Changing a minibinder against ribosome-binding factor A

Target, ribosome-binding factor A from unclassified Gammaproteobacteria: MTNRIYKIQDLLHKEIAQLLLKDVNNPALDGFITISGVSVSKDLKNAEIFFTTLNTKKTKIEDELNKSKNFIKNELSKRVHLKRVPNLKFTYDKTSESSQRIDNIIKTFNASEKQ

Starting binder: SEEIEREMAENRRFEKRIIYLMAKKYLRKQLRKIHKKKGLSKKQIKKFKRLIKKYARQIVEIAMEPTDAFMERRAAKRLAQ

Here is the predicted structure of the unmutated complex.
Amino acid sequence: MTNRIYKIQDLLHKEIAQLLLKDVNNPALDGFITISGVSVSKDLKNAEIFFTTLNTKKTKIEDELNKSKNFIKNELSKRVHLKRVPNLKFTYDKTSESSQRIDNIIKTFNASEKQ
Amino acid sequence: SEEIEREMAENRRFEKRIIYLMAKKYLRKQLRKIHKKKGLSKKQIKKFKRLIKKYARQIVEIAMEPTDAFMERRAAKRLAQ
């Protein structure tokens, strides 16, 4: 039970991160998106996917990820050989303090053209 | 226990690589927007490409701080018993 749940969480973390990097071409998901954690229910039917993104985009990205959850689930089913791919829910990771520091780096980068 | 440590190290390396690639992808998109708006020279584009690598590494360091702190605390506990 515990080992299987960790295996599924690890698998989903890696596969969703790769999908978001390479295979999702949704312009509404135009942001810096990283998966910070995966929590799979004990019955293996539901997975909560925690993500971070730029602080200025967190609500929009959360909405767009959840609109895309069935697409992402279907893409996962093609890549993983699980008996059942859990239902997905994307939740912005509020415990991350990194988003504002990363926002500041992006602002500095964008301002570099003035020099 | 050894298997768990190996899996944690592998996950750390994977996480670092994914975050780095996502950061570069996003910064390249920002560069394209800047170039479209202002028409950057070849020298300016080269400067921005160097900045992309620099800032993507900083983004990875920031994003990995909780993972690295956890791994350091776990290693310290093993040494102290």

All structures and binding outcomes here are computational predictions, and none has been measured.

Is F14E+I52A+E65S good or bad for predicted binding? In the starting design, our first incumbent, binder F14 rests on target K14 and Q18, I52 touches target F109, and E65 forms a salt bridge with target R101.

Bad: predicted binding drops sharply, so the changes are discarded. E14 only grazes target K22 and S65 has no lasting contact, though A52 still reaches target F109. Losing both aromatic packing and a charge pair probably hurts.

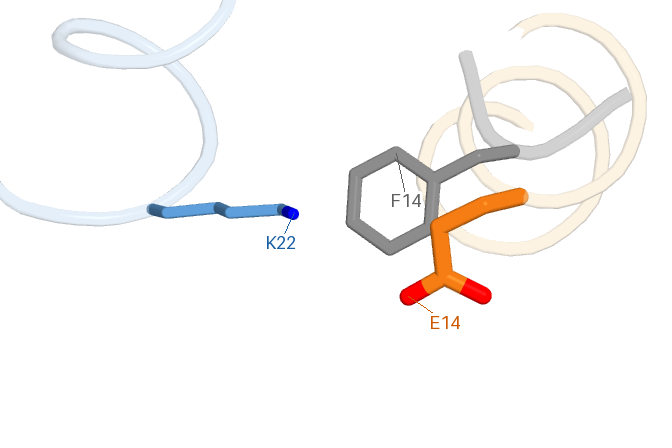
F14E near target K22, with the old binder overlaid on the new pose (old side chain gray, new one orange, target residues blue). Here and below, any dashes link polar atoms that lie close in one sampled model; a bond that most other predictions lack is treated as absent in the text.

Is L27N+F48Y predicted to be stronger, weaker or unchanged? Binder L27 lies against target I106 and F109, and F48 against target F109, S112 and E113.

Much weaker, and the model cannot place this candidate reliably. Polar asparagine may suit that greasy patch poorly, but there are no contacts to confirm it.

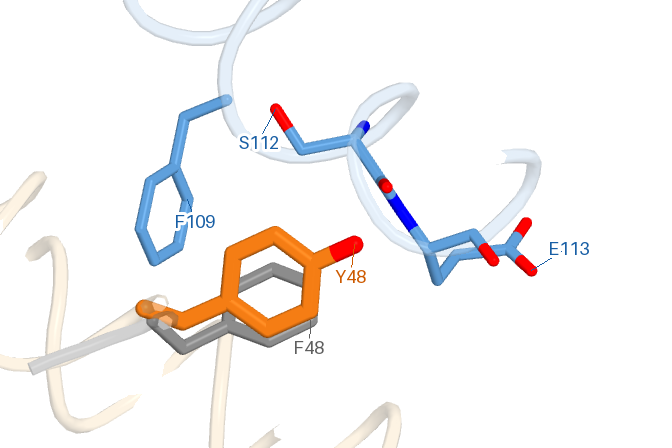
F48Y laid onto the earlier pose, beside target F109, S112 and E113.

Would M22F+K38P make the modelled binder hold on more firmly? Binder M22 nestles among target L21, F32 and I33, while K38 pairs with target E113.

No, far less firmly. F22 meets target L20, L21 and F32, and P38 loses the salt bridge. The rigid ring may fit poorly, and proline may disturb the first helix.

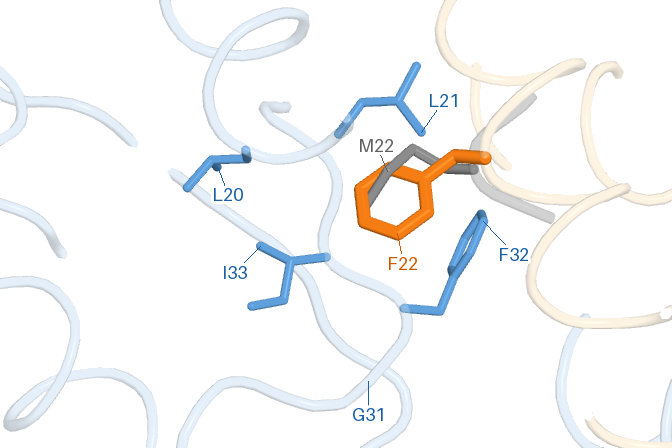
M22F among target L20, L21, F32 and I33.

Does I18H+K25E help or hurt predicted binding? Binder I18 covers target A17, and K25 hydrogen-bonds to the backbone of target L21.

It hurts badly, leaving no trustworthy pose. Possible reasons are that histidine is more polar than isoleucine and that glutamate cannot donate lysine's hydrogen bond.

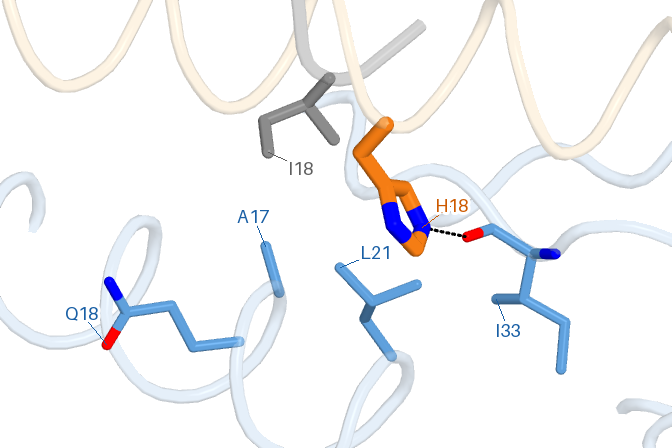
I18H with target A17, Q18, L21 and I33.

Where does the prediction put F14L+K29R+Q58M: stronger, weaker or level? Binder F14 leans on target K14 and Q18, K29 packs and pairs with target D30, and Q58 brushes target I105.

Weaker. R29 keeps the salt bridge without the packing, and M58 settles on target I105, but L14 no longer reaches target Q18. The added contacts apparently do not repay those lost.

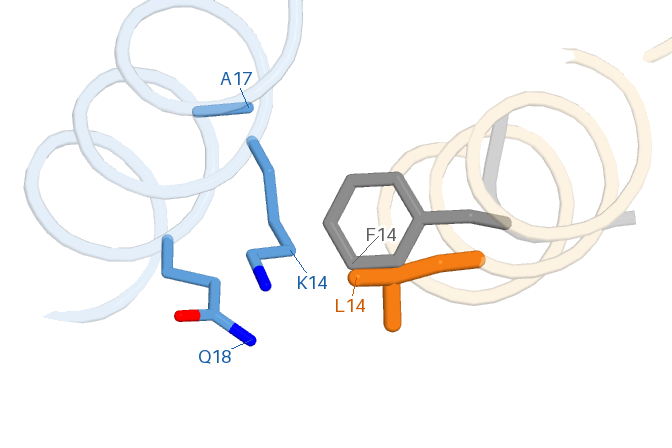
F14L beside target K14, A17 and Q18.

With M22I+Y55L, is a firmer hold expected? Binder M22 touches target L21, F32 and I33, and Y55 lies across target I105 and F109.

No, a looser one. I22 trades target I33 for T34, while L55 keeps both partners. Isoleucine's branching or the missing aromatic ring could worsen the fit, though the contacts change little.

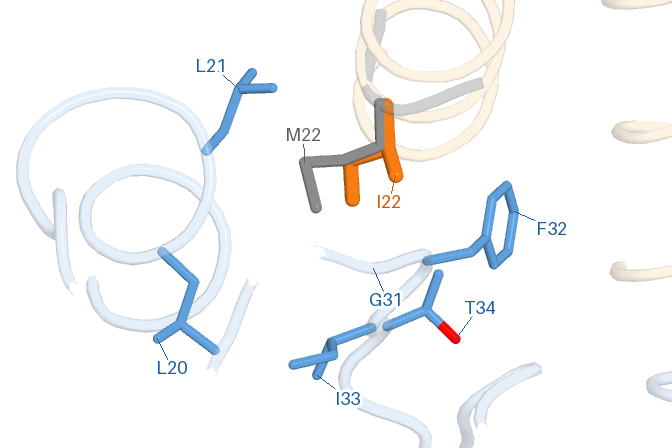
M22I near target L21, F32, I33 and T34.

Is M22E+Y55K good or bad for computed affinity? Both binder residues cover hydrophobic surface, M22 around target F32 and Y55 at target I105 and F109.

Bad: computed affinity falls, and the pose shifts. E22 remains against target L21 and F32, while K55 leaves target F109 and bonds to the backbone of target R101. Charges are probably unwelcome on these oily patches.

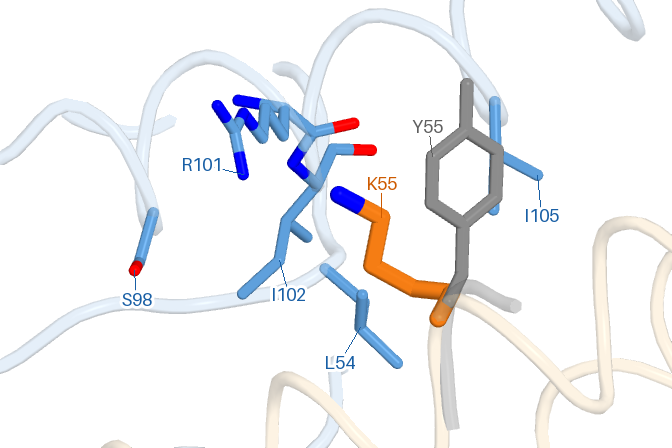
Y55K near target R101, I102 and I105, with the old binder overlaid on the new pose.

Does K47W+I62R give a stronger, weaker or equal binder in the model? Binder K47 skims target S112 and Q115, whereas I62 sits against target S98, R101 and I102.

A far weaker one, with no dependable pose. Putting a bulky positive arginine beside target R101 is a plausible cause, though the tryptophan cannot be cleared.

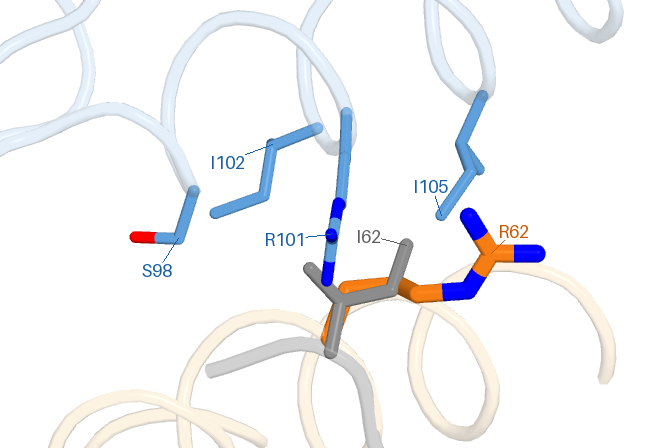
I62R with target S98, R101, I102 and I105.

Would E7R+F14M+I52E tighten the predicted grip? Binder E7 grazes target K7, F14 covers target K14 and Q18, and I52 meets target F109.

No, it loosens, and the binder shifts. R7 still makes little contact, M14 keeps only target K14, and E52 lets go of target F109. Reduced hydrophobic packing on both helices may be responsible.

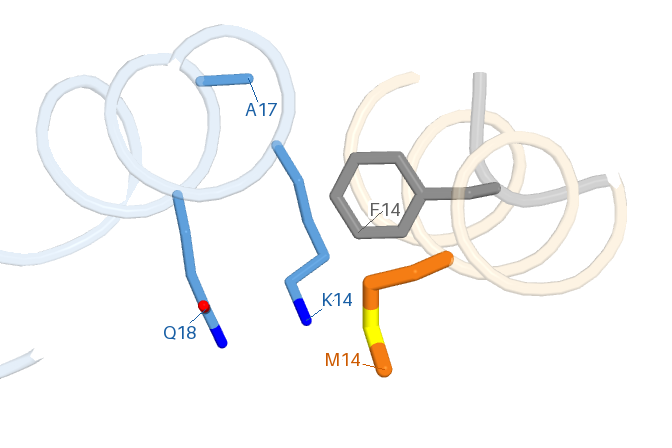
F14M beside target K14, A17 and Q18.

Is K33E+I52H a gain or a loss for modelled binding? Binder K33 forms a salt bridge with target D30, and I52 rests on target F109.

A large loss. E33 gives up the bridge, and although H52 still touches target F109, binder L51 no longer does. An acid near target D30 and a polar ring on the hydrophobic patch could both contribute.

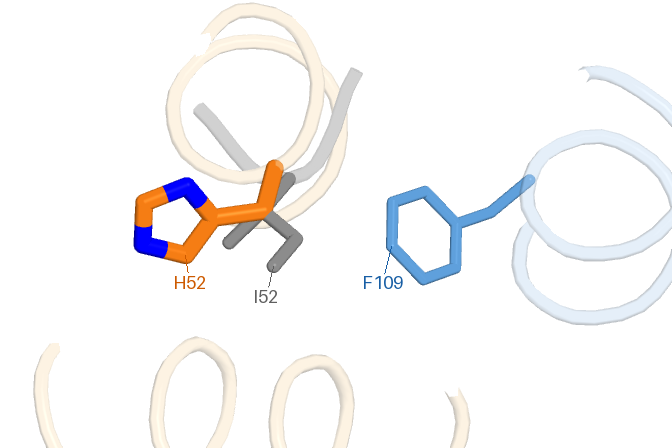
I52H next to target F109.

Should we expect stronger, weaker or unchanged binding from F14V+K47Y+E65Q? Binder F14 spans target K14 and Q18, K47 brushes target S112 and Q115, and E65 pairs with target R101.

Weaker, by prediction. V14 reaches only target K14, Y47 hardly engages, and Q65 replaces the salt bridge with a hydrogen bond. Valine and glutamine seem only partial substitutes for the ring and the charge.

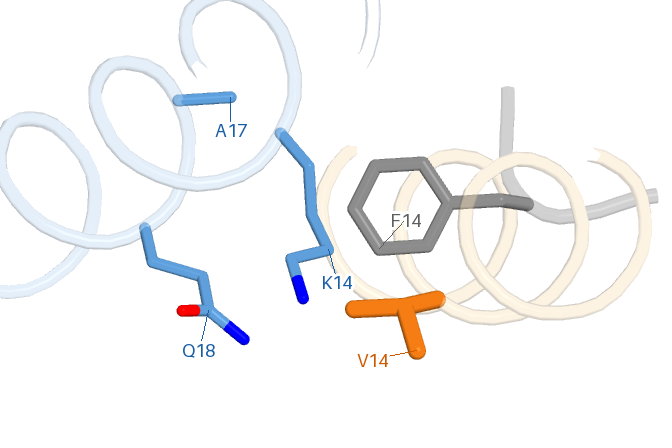
F14V beside target K14, A17 and Q18.

Had the binder carried M22Y+I52M+Y55I, would its computed hold be firmer? M22 contacts target L21, F32 and I33, I52 contacts target F109, and Y55 contacts target I105 and F109.

No, much less firm. Y22 adds target V24 and a bond to the backbone of target I33, and I55 keeps its partners, but M52 nearly loses target F109. Poorer packing there may outweigh the gains, or position 22 may dislike rings.

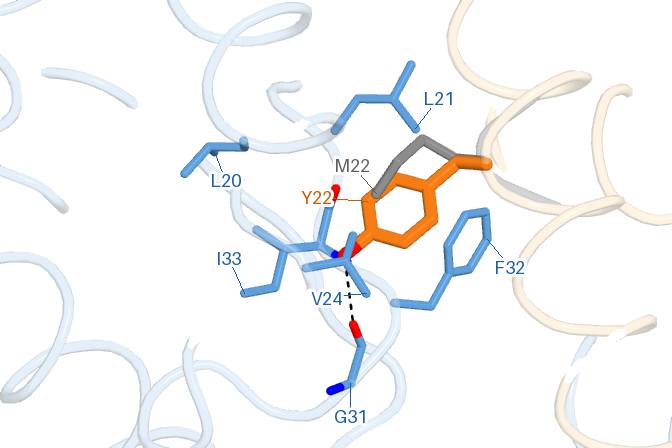
M22Y among target L21, V24, F32 and I33.

Is F14V+E15D+K25N good or bad for predicted affinity? Binder F14 lies on target K14 and Q18, E15 skims target I35, and K25 bonds to the backbone of target L21.

Very bad. The binder moves, D15 pairs with target K22, and neither V14 nor N25 keeps a stable contact. One new salt bridge apparently cannot replace two anchors.

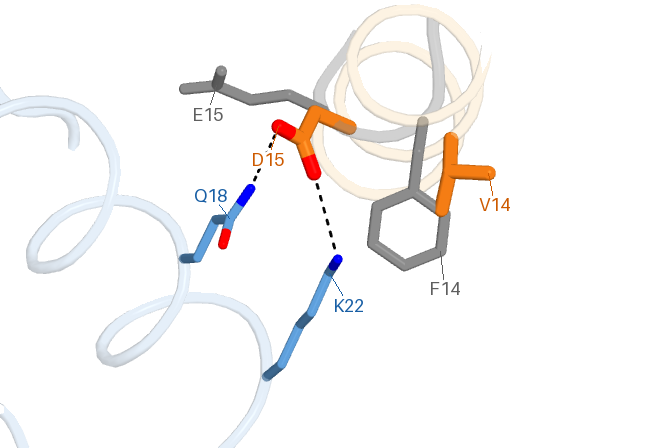
E15D and F14V near target Q18 and K22, with the old binder overlaid on the new pose.

How does the model sort F48Y+A63K: stronger, weaker or unchanged? Binder F48 rests on target F109, S112 and E113, while A63 has no regular partner.

Stronger, and this candidate becomes the incumbent, carrying both changes forward. Y48 keeps the packing and adds hydrogen bonds to target E113 and the backbone of target N110, S112 and E113. K63 bonds to target T34 and T52 and lies against target I102. Both plausibly help by adding polar bonds alongside packing. F48Y also appeared in the unsuccessful L27N+F48Y, which casts suspicion on L27N without isolating it.

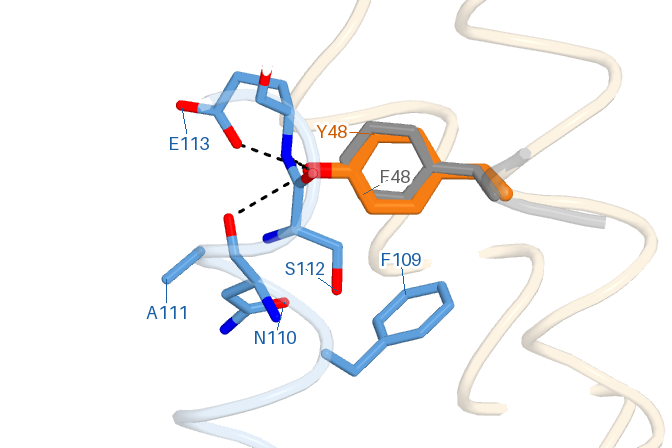
F48Y beside target F109, N110, S112 and E113.

Would I18L+M22I+K38H firm up the new incumbent's predicted hold? Binder I18 touches target A17 and Q18, M22 touches target L21 and F32, and K38 pairs with target E113.

No, it slackens greatly. L18 disengages, I22 keeps only target F32, and H38 offers a hydrogen bond in place of the salt bridge. Side-chain shape may matter here even when hydrophobic character is preserved.

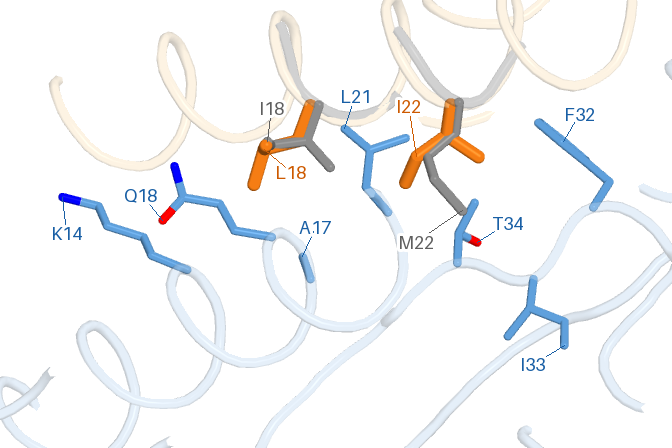
M22I and I18L with target A17, Q18, L21 and F32.

Does L21F+Y26F+F70L help or hurt computed binding? Binder L21 meets the target's own L21, Y26 fits among target G31, F32, L54 and I106, and F70 has no lasting contact.

It hurts. The pose shifts, F21 loses its partner, F26 trades target F32 for N55, and L70 stays unengaged. Extra bulk at 21 or the missing hydroxyl at 26 may displace the first helix.

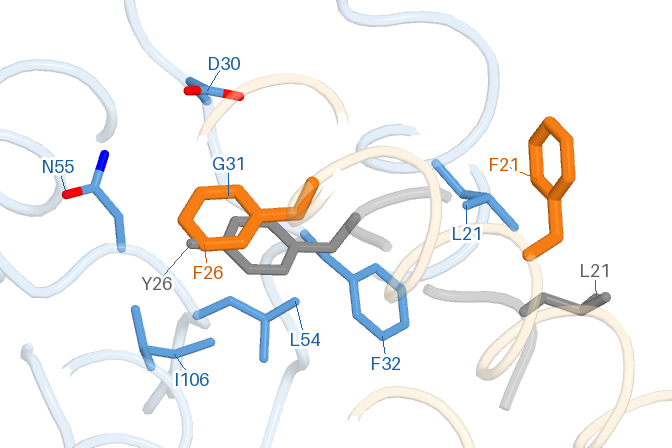
Y26F and L21F near target L21, F32, L54 and I106, with the old binder overlaid on the new pose.

Stronger, weaker or the same: what is predicted for E7D+I62L? Binder E7 grazes target Y6 and K7, and I62 presses on target S98, R101 and I102.

Much weaker. D7 has no stable contact, and L62 exchanges target S98 for I105. These small differences do not explain so large a drop.

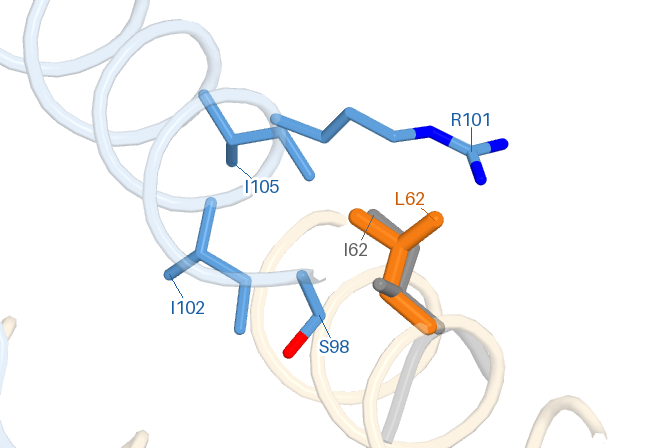
I62L among target S98, R101, I102 and I105.

Would the modelled binder hold more firmly with E15Q+M22L+T67V? Binder E15 just brushes target I35, M22 lies on target L21 and F32, and T67 has no consistent partner.

Yes, far more firmly, and all three changes join the incumbent. Q15 packs and hydrogen-bonds with target H13, L22 keeps both partners, and V67 settles against target S36. Binder I4 and E7 also engage target N3 and K7, respectively. A broader interface probably explains the gain, though no single change can claim it.

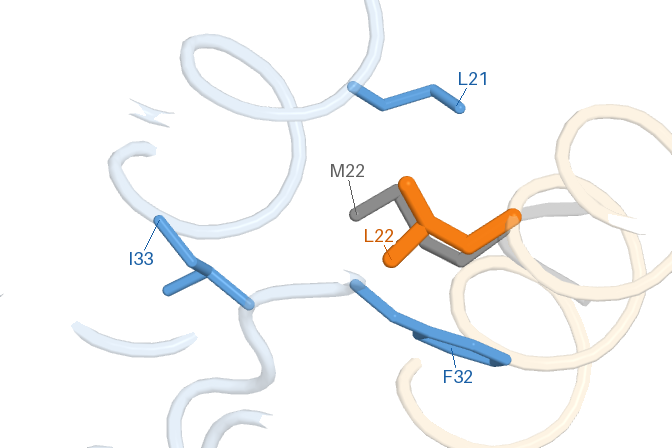
M22L beside target L21, F32 and I33.

Is E7W+R74L good or bad for predicted binding? Binder E7 touches target K7 but sits near the like charge of target D10, while R74 rests on target Y6 and pairs with that same D10.

Neither, really: predicted binding holds steady and the incumbent stays. W7 covers target Y6 and K7, and L74 keeps target Y6, but the salt bridges from binder R74 and E3 disappear. Added packing and relief from repulsion may roughly cancel those losses.

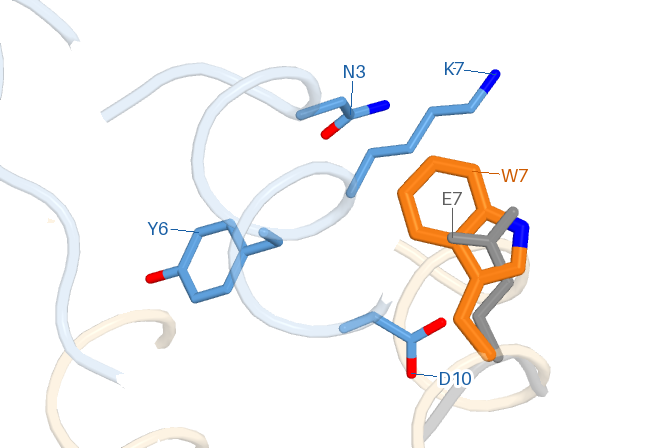
E7W near target N3, Y6, K7 and D10.

The best design overall carries E15Q+M22L+F48Y+A63K+T67V and is predicted to bind far better than the start.

Its sequence is: SEEIEREMAENRRFQKRIIYLLAKKYLRKQLRKIHKKKGLSKKQIKKYKRLIKKYARQIVEIKMEPVDAFMERRAAKRLAQ

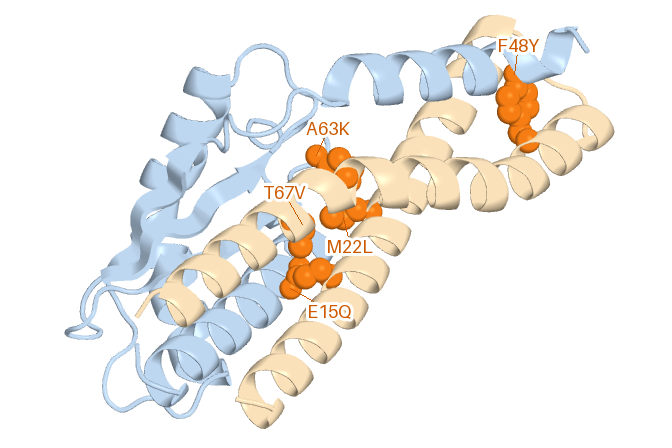
The final complex, with the target pale blue, the binder pale orange and side chains that differ from the start as orange spheres.

So what does this target want from a binder? The predictions favor a hydrophobic face spread over two helices. On the first, binder I18, L21, L22 and Y26 cover target A17, L21 and F32, while aromatic F14 spans target K14 and Q18. Binder L27 joins Y48, L51, I52 and Y55 from the second helix around target F109, and binder I59 and I62 continue the packing at target I102.

Around that core, the predictions favor hydrogen-bonding side chains: binder Q15 at target H13, Y48 at the backbone near target E113, and K63 at target T34 and T52. A small hydrophobic residue at binder 67 suits target S36. Complementary charges line the rim, with binder K29, K38 and E65 facing target D30, E113 and R101, respectively.

The predictions discourage charged or polar replacements in the core, rings at binder 22, giving up the ring at 14 or 55, and breaking rim salt bridges without compensation. Even swaps between isoleucine and leucine deserve care, with isoleucine favored at binder 18 and 62 and leucine at 22. Because every candidate combines changes, these preferences for individual positions remain inferences.